# Side-chain changes in a minibinder designed against YqjI

Target, the transcriptional regulator YqjI from Pseudomonadota: MRRMFDQGDLKFVVLALIAEKPRHGYEIIKEIESRVGGAYAPSPGVIYPLLTMLEEMGLVELNASEGAKKMFAITEQGKAELETNKANVDALFARIDAARESFSSGRAPQIVRAVENLRLALRLRMERGPLSEAEVEKVAAALDTAAQVIERA

Starting binder, 64 residues: DDDYENKYDKLFIEDLKDKVKEVKNDPSAKAEFKSDLSKFAQDFFSNGNPKMARLIRKLLAELQ

In silico complex, binder last:
């Protein structure tokens, strides 16, 4: 999935999710994925450095107790940061809602079946051996054409 | 032996280990987590971190 947010945007999304309630790092990844209806999931290689940065900035704190999983909780400074940037945060969540609605519409059973058929065709072709340069261009052109048709639907 | 390349990888593996304990006895949550572990392992392998990919696949095997 192409990156839906730049890193500055993702900072505010993550901070806002933690403001809702303390969260485990893995749960933040799953919550973002859920909020966009499955269209996007940030990688751990992006999320975990970001969480550490938020902690170092004093915007969140990592809490753990004996037998409890490690949870990130928002600080008063983190709440102030969200309030200072309220308009941007609201716009980001509006984009998240729009992405969820777009992705859900693309989940019609007929479309799911067609996508799986396309994936199978590619898998079967790759089992016959690598594509020549000409064959790569032919496949790419077919996919580009499909994208243009989809955009006009 | 957990030979992490950086502190972020370590935190991630620790979180995954905690999640393993949490989902161990919940078949629906376990199935979803296994799918996530497979995706994470593939991502680390594709980005040149086979040590992390192997650690994650070890956790996946523990959930079988």
């Amino acid at each position: 999935m192409r990156r839906m947010f730049d890193q500055g945007d993702l900072k505010f999304v993550v901070l806002a999710l933690i403001a809702e309630k303390p969260r485990h790092g893995y749960e933040i990844i799953k919550e973002i994925e859920s909020r966009v209806g499955g269209a996007y999931a940030p990688s751990p290689g992006v999320i975990y450095p970001l969480l550490t940065m938020l902690e170092e900035m004093g915007l969140v704190e990592l809490n753990a107790s004996e037998g409890a999983k490690k949870m990130f909780a928002i600080t008063e400074q983190g709440k102030a940061e969200l309030e200072t940037n309220k308009a941007n945060v609201d716009a980001l969540f509006a984009r998240i809602d729009a992405a969820r609605e777009s992705f859900s519409s693309g989940r019609a059973p007929q479309i799911v079946r067609a996508v799986e058929n396309l994936r199978l065709a590619l898998r079967l072709r790759m089992e016959r051996g690598p594509l020549s340069e000409a064959e790569v261009e032919k496949v790419a052109a077919a996919l580009d054409t499909a994208a243009q048709v989809i955009e006009r639907a | 032996d957990d030979d992490y390349e950086n502190k972020y990888d370590k935190l991630f593996i620790e979180d995954l280990k905690d999640k393993v304990k949490e989902v161990k006895n919940d078949p629906s949550a376990k199935a979803e987590f296994k799918s996530d572990l497979s995706k994470f392992a593939q991502d680390f392998f594709s980005n040149g971190n086979p040590k992390m990919a192997r650690l994650i696949r070890k956790l996946l095997a523990e959930l079988q």

The site centered on target helices bearing Tyr26, Ile29, Pro44, Gly45, Tyr48, Pro49 and Thr52, with Phe72 on a neighboring strand. Charged target residues bordered it, including Lys30, Glu33, Glu55, Glu56 and the loop residues Lys69 and Lys70. The binder met this surface with its first two helices.

All structures and binding outcomes came from a model's assessment of each predicted interface, not from measurement. Each candidate was made from, and compared with, the best design up to that point, called the parent sequence.

## Glu22Asp

Glu22Asp, in binder helix 1, left predicted affinity essentially unchanged and was not kept. The shorter acid retained the salt bridge to target Lys69 and no longer lay near the like charge of target Glu27, a relief that brought no evident benefit.

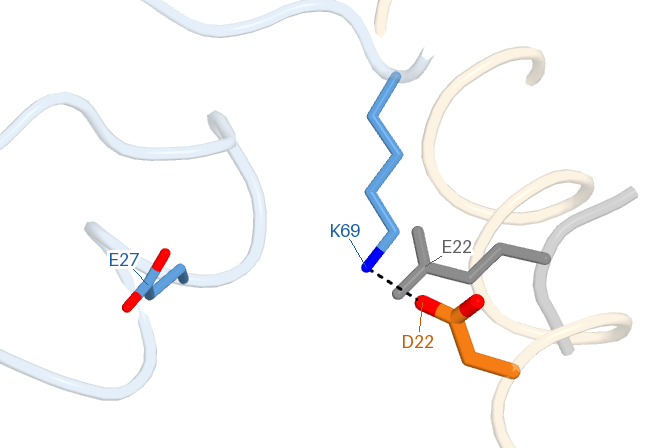
Glu22Asp near target Glu27 and Lys69, with the old side chain gray, the new one orange and target residues blue. In every panel, a dashed line is a polar contact in that particular model; a bond that most other predictions lack is treated as absent in the text.

## Phe12Ala

Phe12Ala, also in helix 1, was expected to enhance affinity and entered the parent sequence. Phenylalanine had packed against target Pro44 and Tyr48, whereas alanine touched only Tyr48. Elsewhere, binder Asp15 gained a hydrogen bond to the backbone of target Tyr26, binder Phe40 reached target Ile29, and binder Phe44 reached target Gly45. Removing the bulky ring may have let both helices settle more closely.

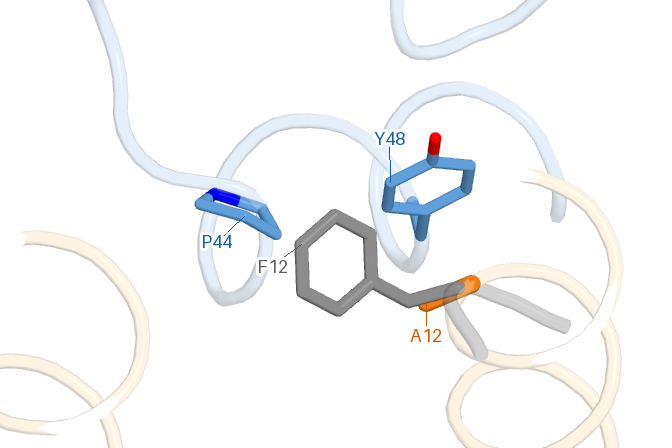
Phe12Ala with target Pro44 and Tyr48.

## Phe40Met

The helix 2 change Phe40Met underperformed in silico and was dropped. Methionine still lay against target Tyr26 and Pro44 but missed Ile29, and binder Phe44 lost its contact with target Gly45. New contacts from binder Asp15 and Asp18 did not compensate. A broad, rigid ring probably filled this hydrophobic patch better than a flexible chain.

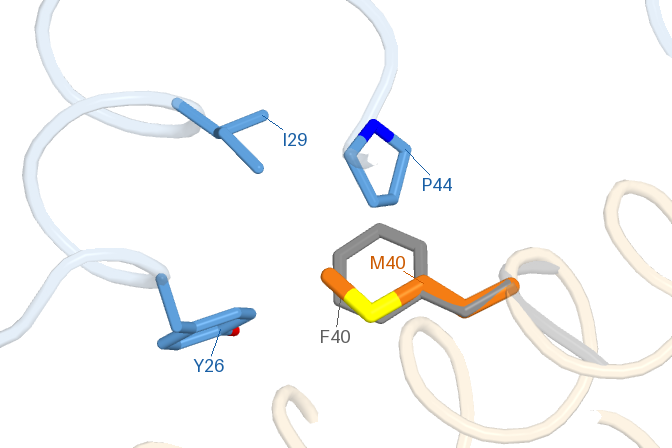
Phe40Met with target Tyr26, Ile29 and Pro44, the old binder superimposed on the new pose.

## Leu11Val, Asp18Val, Asp36His and Phe44Met

Combining Leu11Val, Asp18Val, Asp36His and Phe44Met gave a far poorer predicted binder, which was discarded. The model could not place it reliably. In the parent sequence, Leu11 had packed against target Tyr48 and Phe72, and Phe44 against target Pro44 and Gly45. Binder Asp36 had hydrogen-bonded to target Tyr26 and paired with Lys30, while Asp18 only grazed target Lys69. With packing and charge pairing altered together, no single change could be blamed.

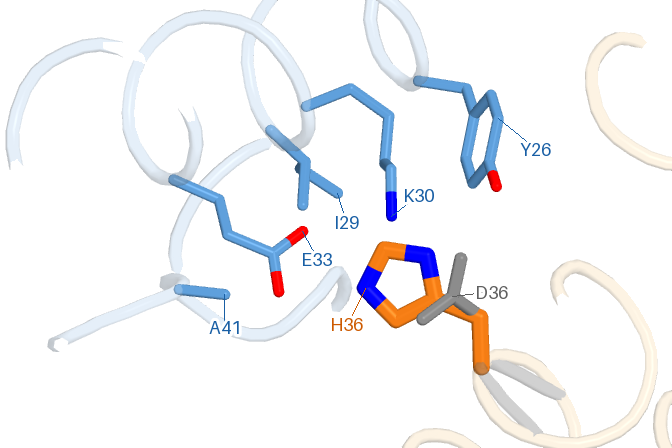
Asp36His, superimposed on the parent's pose, with target Tyr26, Ile29, Lys30, Glu33 and Ala41.

## Asp15Asn

Asp15Asn, in helix 1, was computed to be neutral, and aspartate stayed. Asparagine preserved the hydrogen bonds to target Tyr48 and the Gly25 backbone, losing the one to the Tyr26 backbone but gaining one with His24. Hydrogen bonding therefore seemed to matter more here than negative charge.

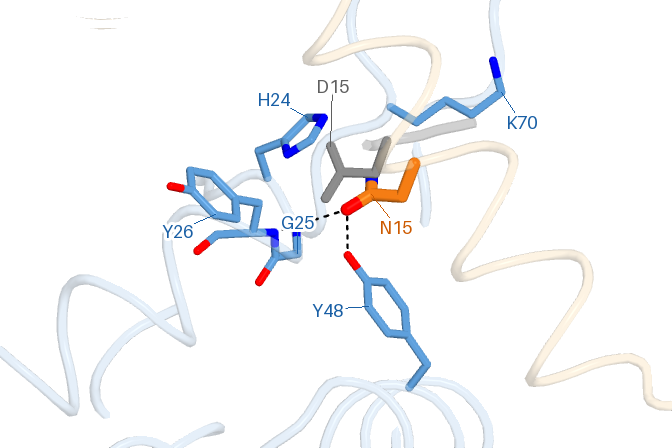
Asp15Asn among target His24, Gly25, Tyr26, Tyr48 and Lys70.

## Tyr4Phe

Tyr4Phe outperformed the parent sequence in silico and was carried forward. Neither residue, in a loop near the binder's N terminus, made lasting contact with the target, so the contacts did not explain why removing the hydroxyl helped.

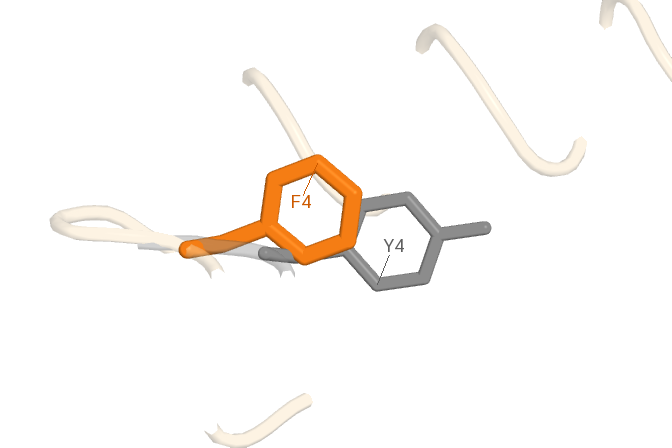
Tyr4Phe, with no target residue close enough to be drawn.

## Phe44Gln

Phe44Gln, in helix 2, was expected to reduce affinity sharply and was rejected. The ring had covered target Pro44 and Gly45, but glutamine merely brushed Gly45. Proline and glycine offer a shallow surface that suits a flat hydrophobic partner, and a polar amide was probably a poor substitute. Binder Glu22 also came near the like-charged target Glu27.

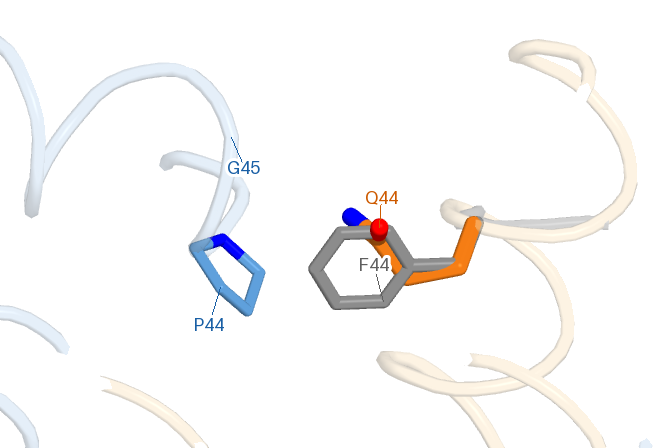
Phe44Gln with target Pro44 and Gly45, the old binder superimposed on the new pose.

## Ala12Lys

Ala12Lys was computed to be strongly unfavorable, so alanine remained. Lysine still packed against target Tyr48, and binder Asp15 added a contact with target Gly25, so no lost contact accounted for the decline. Alanine had now surpassed both phenylalanine and lysine, suggesting limited room at this position. Partly burying a charge may have added to the cost.

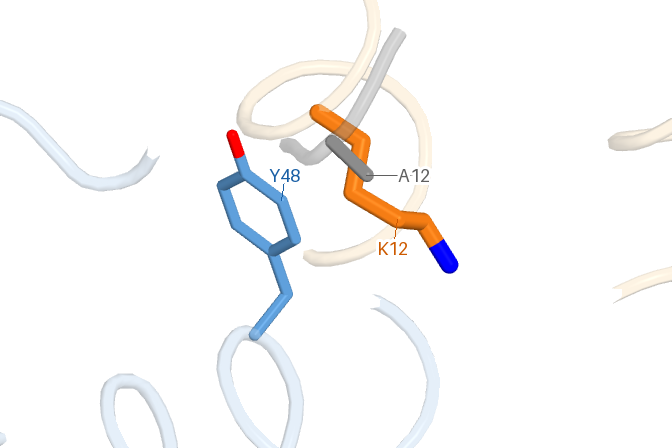
Ala12Lys beside target Tyr48.

## Glu14Asp, Asp15Glu, Lys19Phe and Phe40Leu

The candidate carrying Glu14Asp, Asp15Glu, Lys19Phe and Phe40Leu underperformed severely in silico and was set aside. No dependable binding pose emerged. The original binder residues had supplied a salt bridge to target Lys70 (Glu14), hydrogen bonds to target Gly25 and Tyr48 (Asp15), and packing on target Tyr26 (Lys19 and Phe40). Altering the reach of the acids or removing the ring at position 40 could each have contributed.

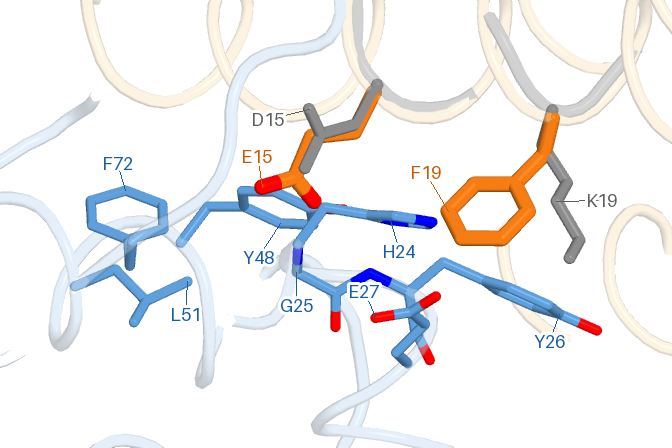
Asp15Glu and Lys19Phe, superimposed on the parent's pose, with target His24, Gly25, Tyr26, Glu27, Tyr48, Leu51 and Phe72.

## Leu16Phe

Leu16Phe, in helix 1, produced a better predicted binder and became the parent sequence. Leucine had hardly reached target Tyr26, whereas phenylalanine packed against target Pro44 and Tyr48. These were the residues once contacted by binder Phe12, one helical turn away. Position 16 apparently offered a better angle from which to put a ring on that surface.

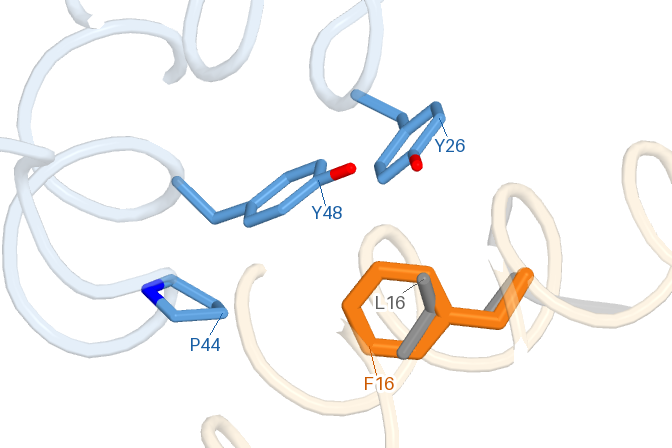
Leu16Phe with target Tyr26, Pro44 and Tyr48.

## Glu14Gln, Glu22Leu, Phe33Leu and Phe40Met

Together, Glu14Gln, Glu22Leu, Phe33Leu and Phe40Met were expected to reduce affinity greatly and were not retained. The placement of the binder became uncertain. The changes removed the acids paired with target Lys70 and Lys69, along with the rings that lay against target Tyr26. Phe40Met had been unfavorable alone, but its share of this larger loss was unknown.

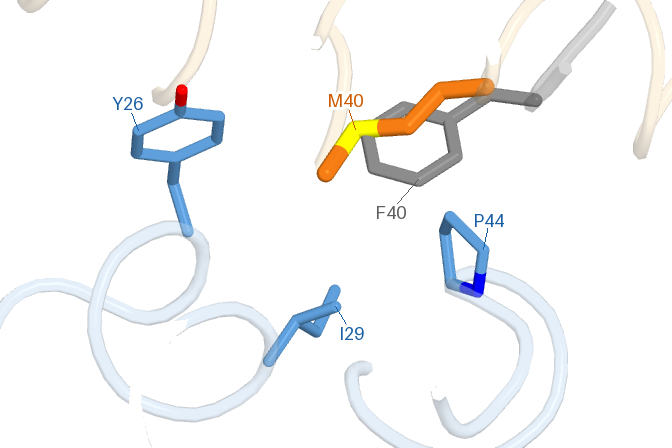
Phe40Met with target Tyr26, Ile29 and Pro44.

## Glu22Ile, Glu32Gln, Phe33Tyr and Phe40Tyr

The set Glu22Ile, Glu32Gln, Phe33Tyr and Phe40Tyr was computed to be unfavorable, and the parent sequence stood. Binder Ile22 and Gln32 could not form the former salt bridges to target Lys69 and Lys30. Both new tyrosines still packed on target Tyr26, but binder Tyr40 lacked the contact with target Ile29. Either the lost charge pairs or the poorer packing could have been responsible.

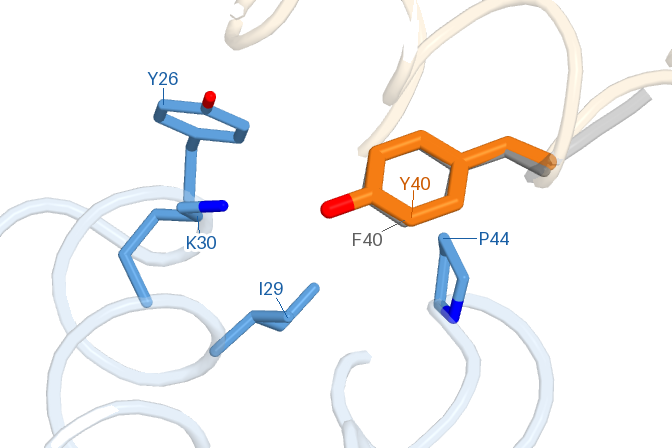
Phe40Tyr with target Tyr26, Ile29, Lys30 and Pro44.

## Tyr8Glu, Glu22Gln, Lys39Met and Phe44Ile

With Tyr8Glu, Glu22Gln, Lys39Met and Phe44Ile, the candidate was a much poorer predicted binder and went no further. Binder Glu8 kept contact with target Tyr48 and Pro49 but lost Thr52, and binder Ile44 kept target Pro44 but lost Gly45. Gln22 gave up the salt bridge to target Lys69, while position 39 stayed off the interface. Reduced aromatic coverage plausibly contributed, and a new hydrogen bond from binder Asp43 to target Ser43 did not offset the losses.

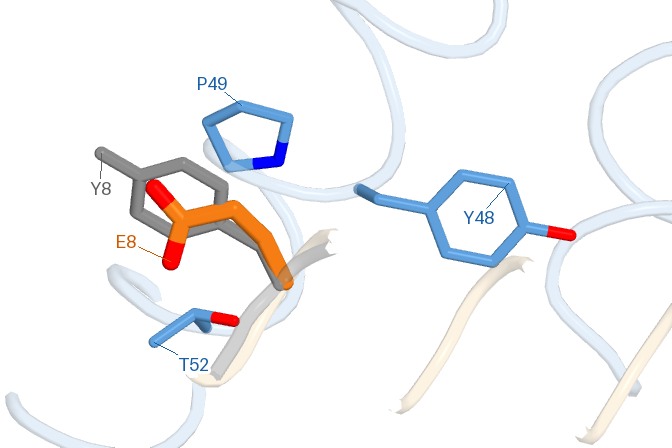
Tyr8Glu with target Tyr48, Pro49 and Thr52.

## Asp43Thr

Asp43Thr, in helix 2, made no appreciable difference in silico and was not adopted. Aspartate had packed on target Ser43, which threonine only skimmed, while binder Glu32 gained packing on target Lys30. The contact with Ser43 appeared to be peripheral.

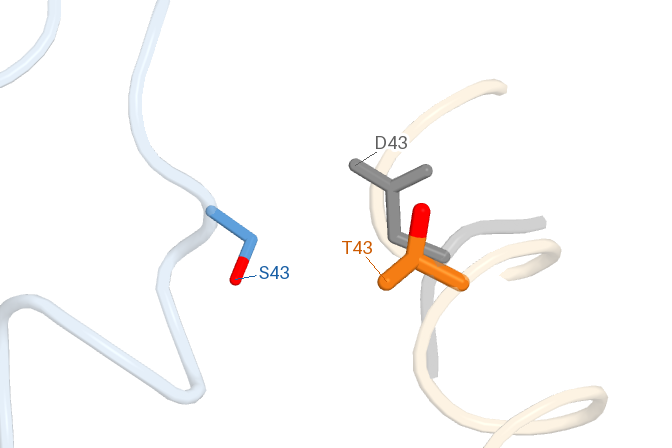
Asp43Thr beside target Ser43.

## Lys7Arg, Glu22Gln, Glu32Arg and Phe33Tyr

Introducing Lys7Arg, Glu22Gln, Glu32Arg and Phe33Tyr was expected to reduce affinity, and the changes were discarded. Binder Arg7 kept the packing on target Thr52 and added salt bridges to Glu55 and Glu56, while binder Tyr33 stayed against target Tyr26. However, the salt bridges to target Lys69 and Lys30 disappeared, and binder Arg32 made no stable contact. Losing those pairs, with a charge reversal near Lys30, may have outweighed any gain.

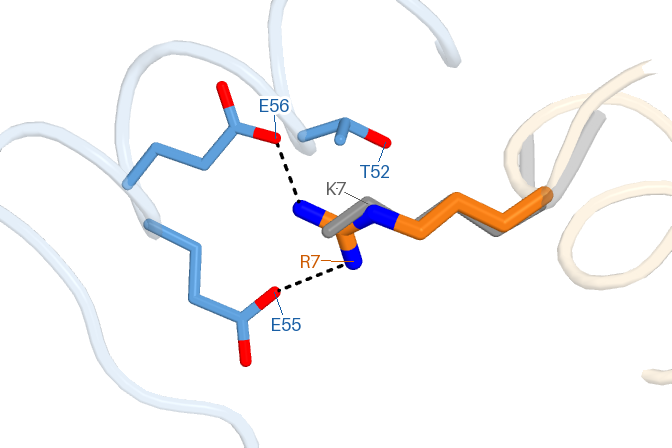
Lys7Arg with target Thr52, Glu55 and Glu56.

## Asp1Ser, Lys7Arg, Tyr8Trp and Asp43Glu

The combination of Asp1Ser, Lys7Arg, Tyr8Trp and Asp43Glu was computed to be favorable and became the parent sequence. Binder Arg7 exchanged packing on target Thr52 for salt bridges to Glu55 and Glu56, this time with binder Glu22 and Glu32 intact. Trp8 laid a larger ring on the same target residues as tyrosine had: Tyr48, Pro49 and Thr52. Position 1 remained off the interface, and Glu43 only grazed target Ser43 and Pro44. Arginine and tryptophan were plausible contributors, but neither was tested alone.

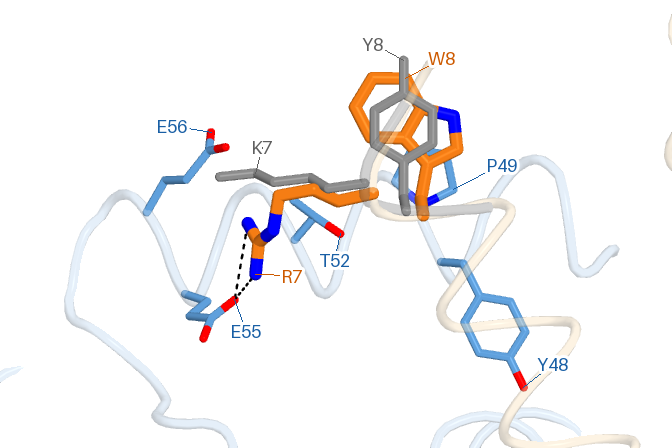
Tyr8Trp and Lys7Arg with target Tyr48, Pro49, Thr52, Glu55 and Glu56.

## Asp18Ala

Asp18Ala, in helix 1, was expected to leave affinity about the same, so aspartate was retained. It had packed on target Lys69 without forming a salt bridge, and alanine packed on the adjacent Ala68 instead. This position seemed not to depend on charge.

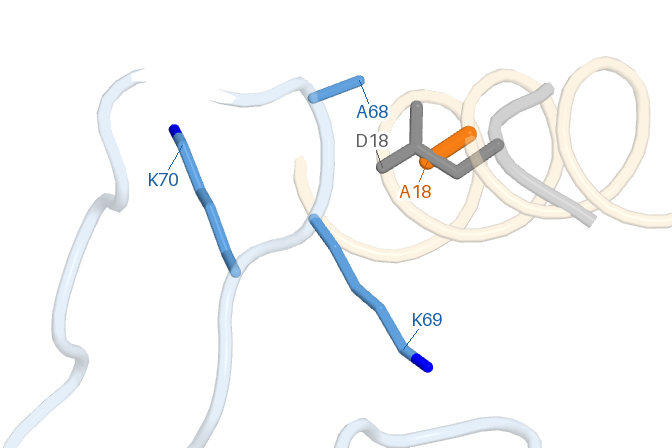
Asp18Ala with target Ala68, Lys69 and Lys70.

## The final design and what the predictions favored

The best design carried Asp1Ser, Tyr4Phe, Lys7Arg, Tyr8Trp, Phe12Ala, Leu16Phe and Asp43Glu. It was a far better predicted binder than the starting sequence, and its interface was modelled with confidence.

Final binder: SDDFENRWDKLAIEDFKDKVKEVKNDPSAKAEFKSDLSKFAQEFFSNGNPKMARLIRKLLAELQ

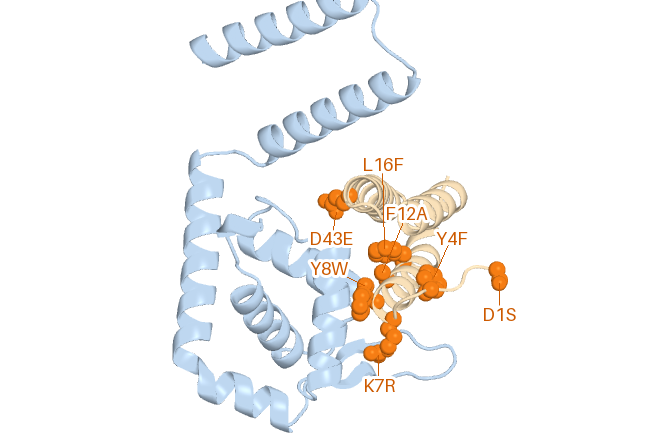
The final complex, with the target pale blue, the binder pale orange and side chains that differ from the start as orange spheres.

The predictions favored broad hydrophobic coverage of target Tyr26, Pro44 and Tyr48. Single changes supported phenylalanine at binder position 16 (on Pro44 and Tyr48), position 40 (on Tyr26, Ile29 and Pro44) and position 44 (on Pro44 and Gly45), together with a small residue at position 12. Binder Trp8, Leu11, Lys19 and Phe33 completed the packing, although their individual contributions were not isolated. Position 15 suited a short hydrogen-bonding side chain, either aspartate or asparagine, facing target Tyr48 and the Gly25 backbone.

Around this core, the favored design matched the target's charges. Binder Arg7 faced target Glu55 and Glu56, Glu14 faced Lys70, Glu22 faced Lys69, and Glu32 and Asp36 faced Lys30. Aspartate served about as well at position 22, and positions 18 and 43 tolerated substitution. The predictions argued against a bulky or charged residue at position 12, against replacing the rings at 40 and 44 with flexible or polar chains and, less directly, against removing the acids that paired with the target's lysines.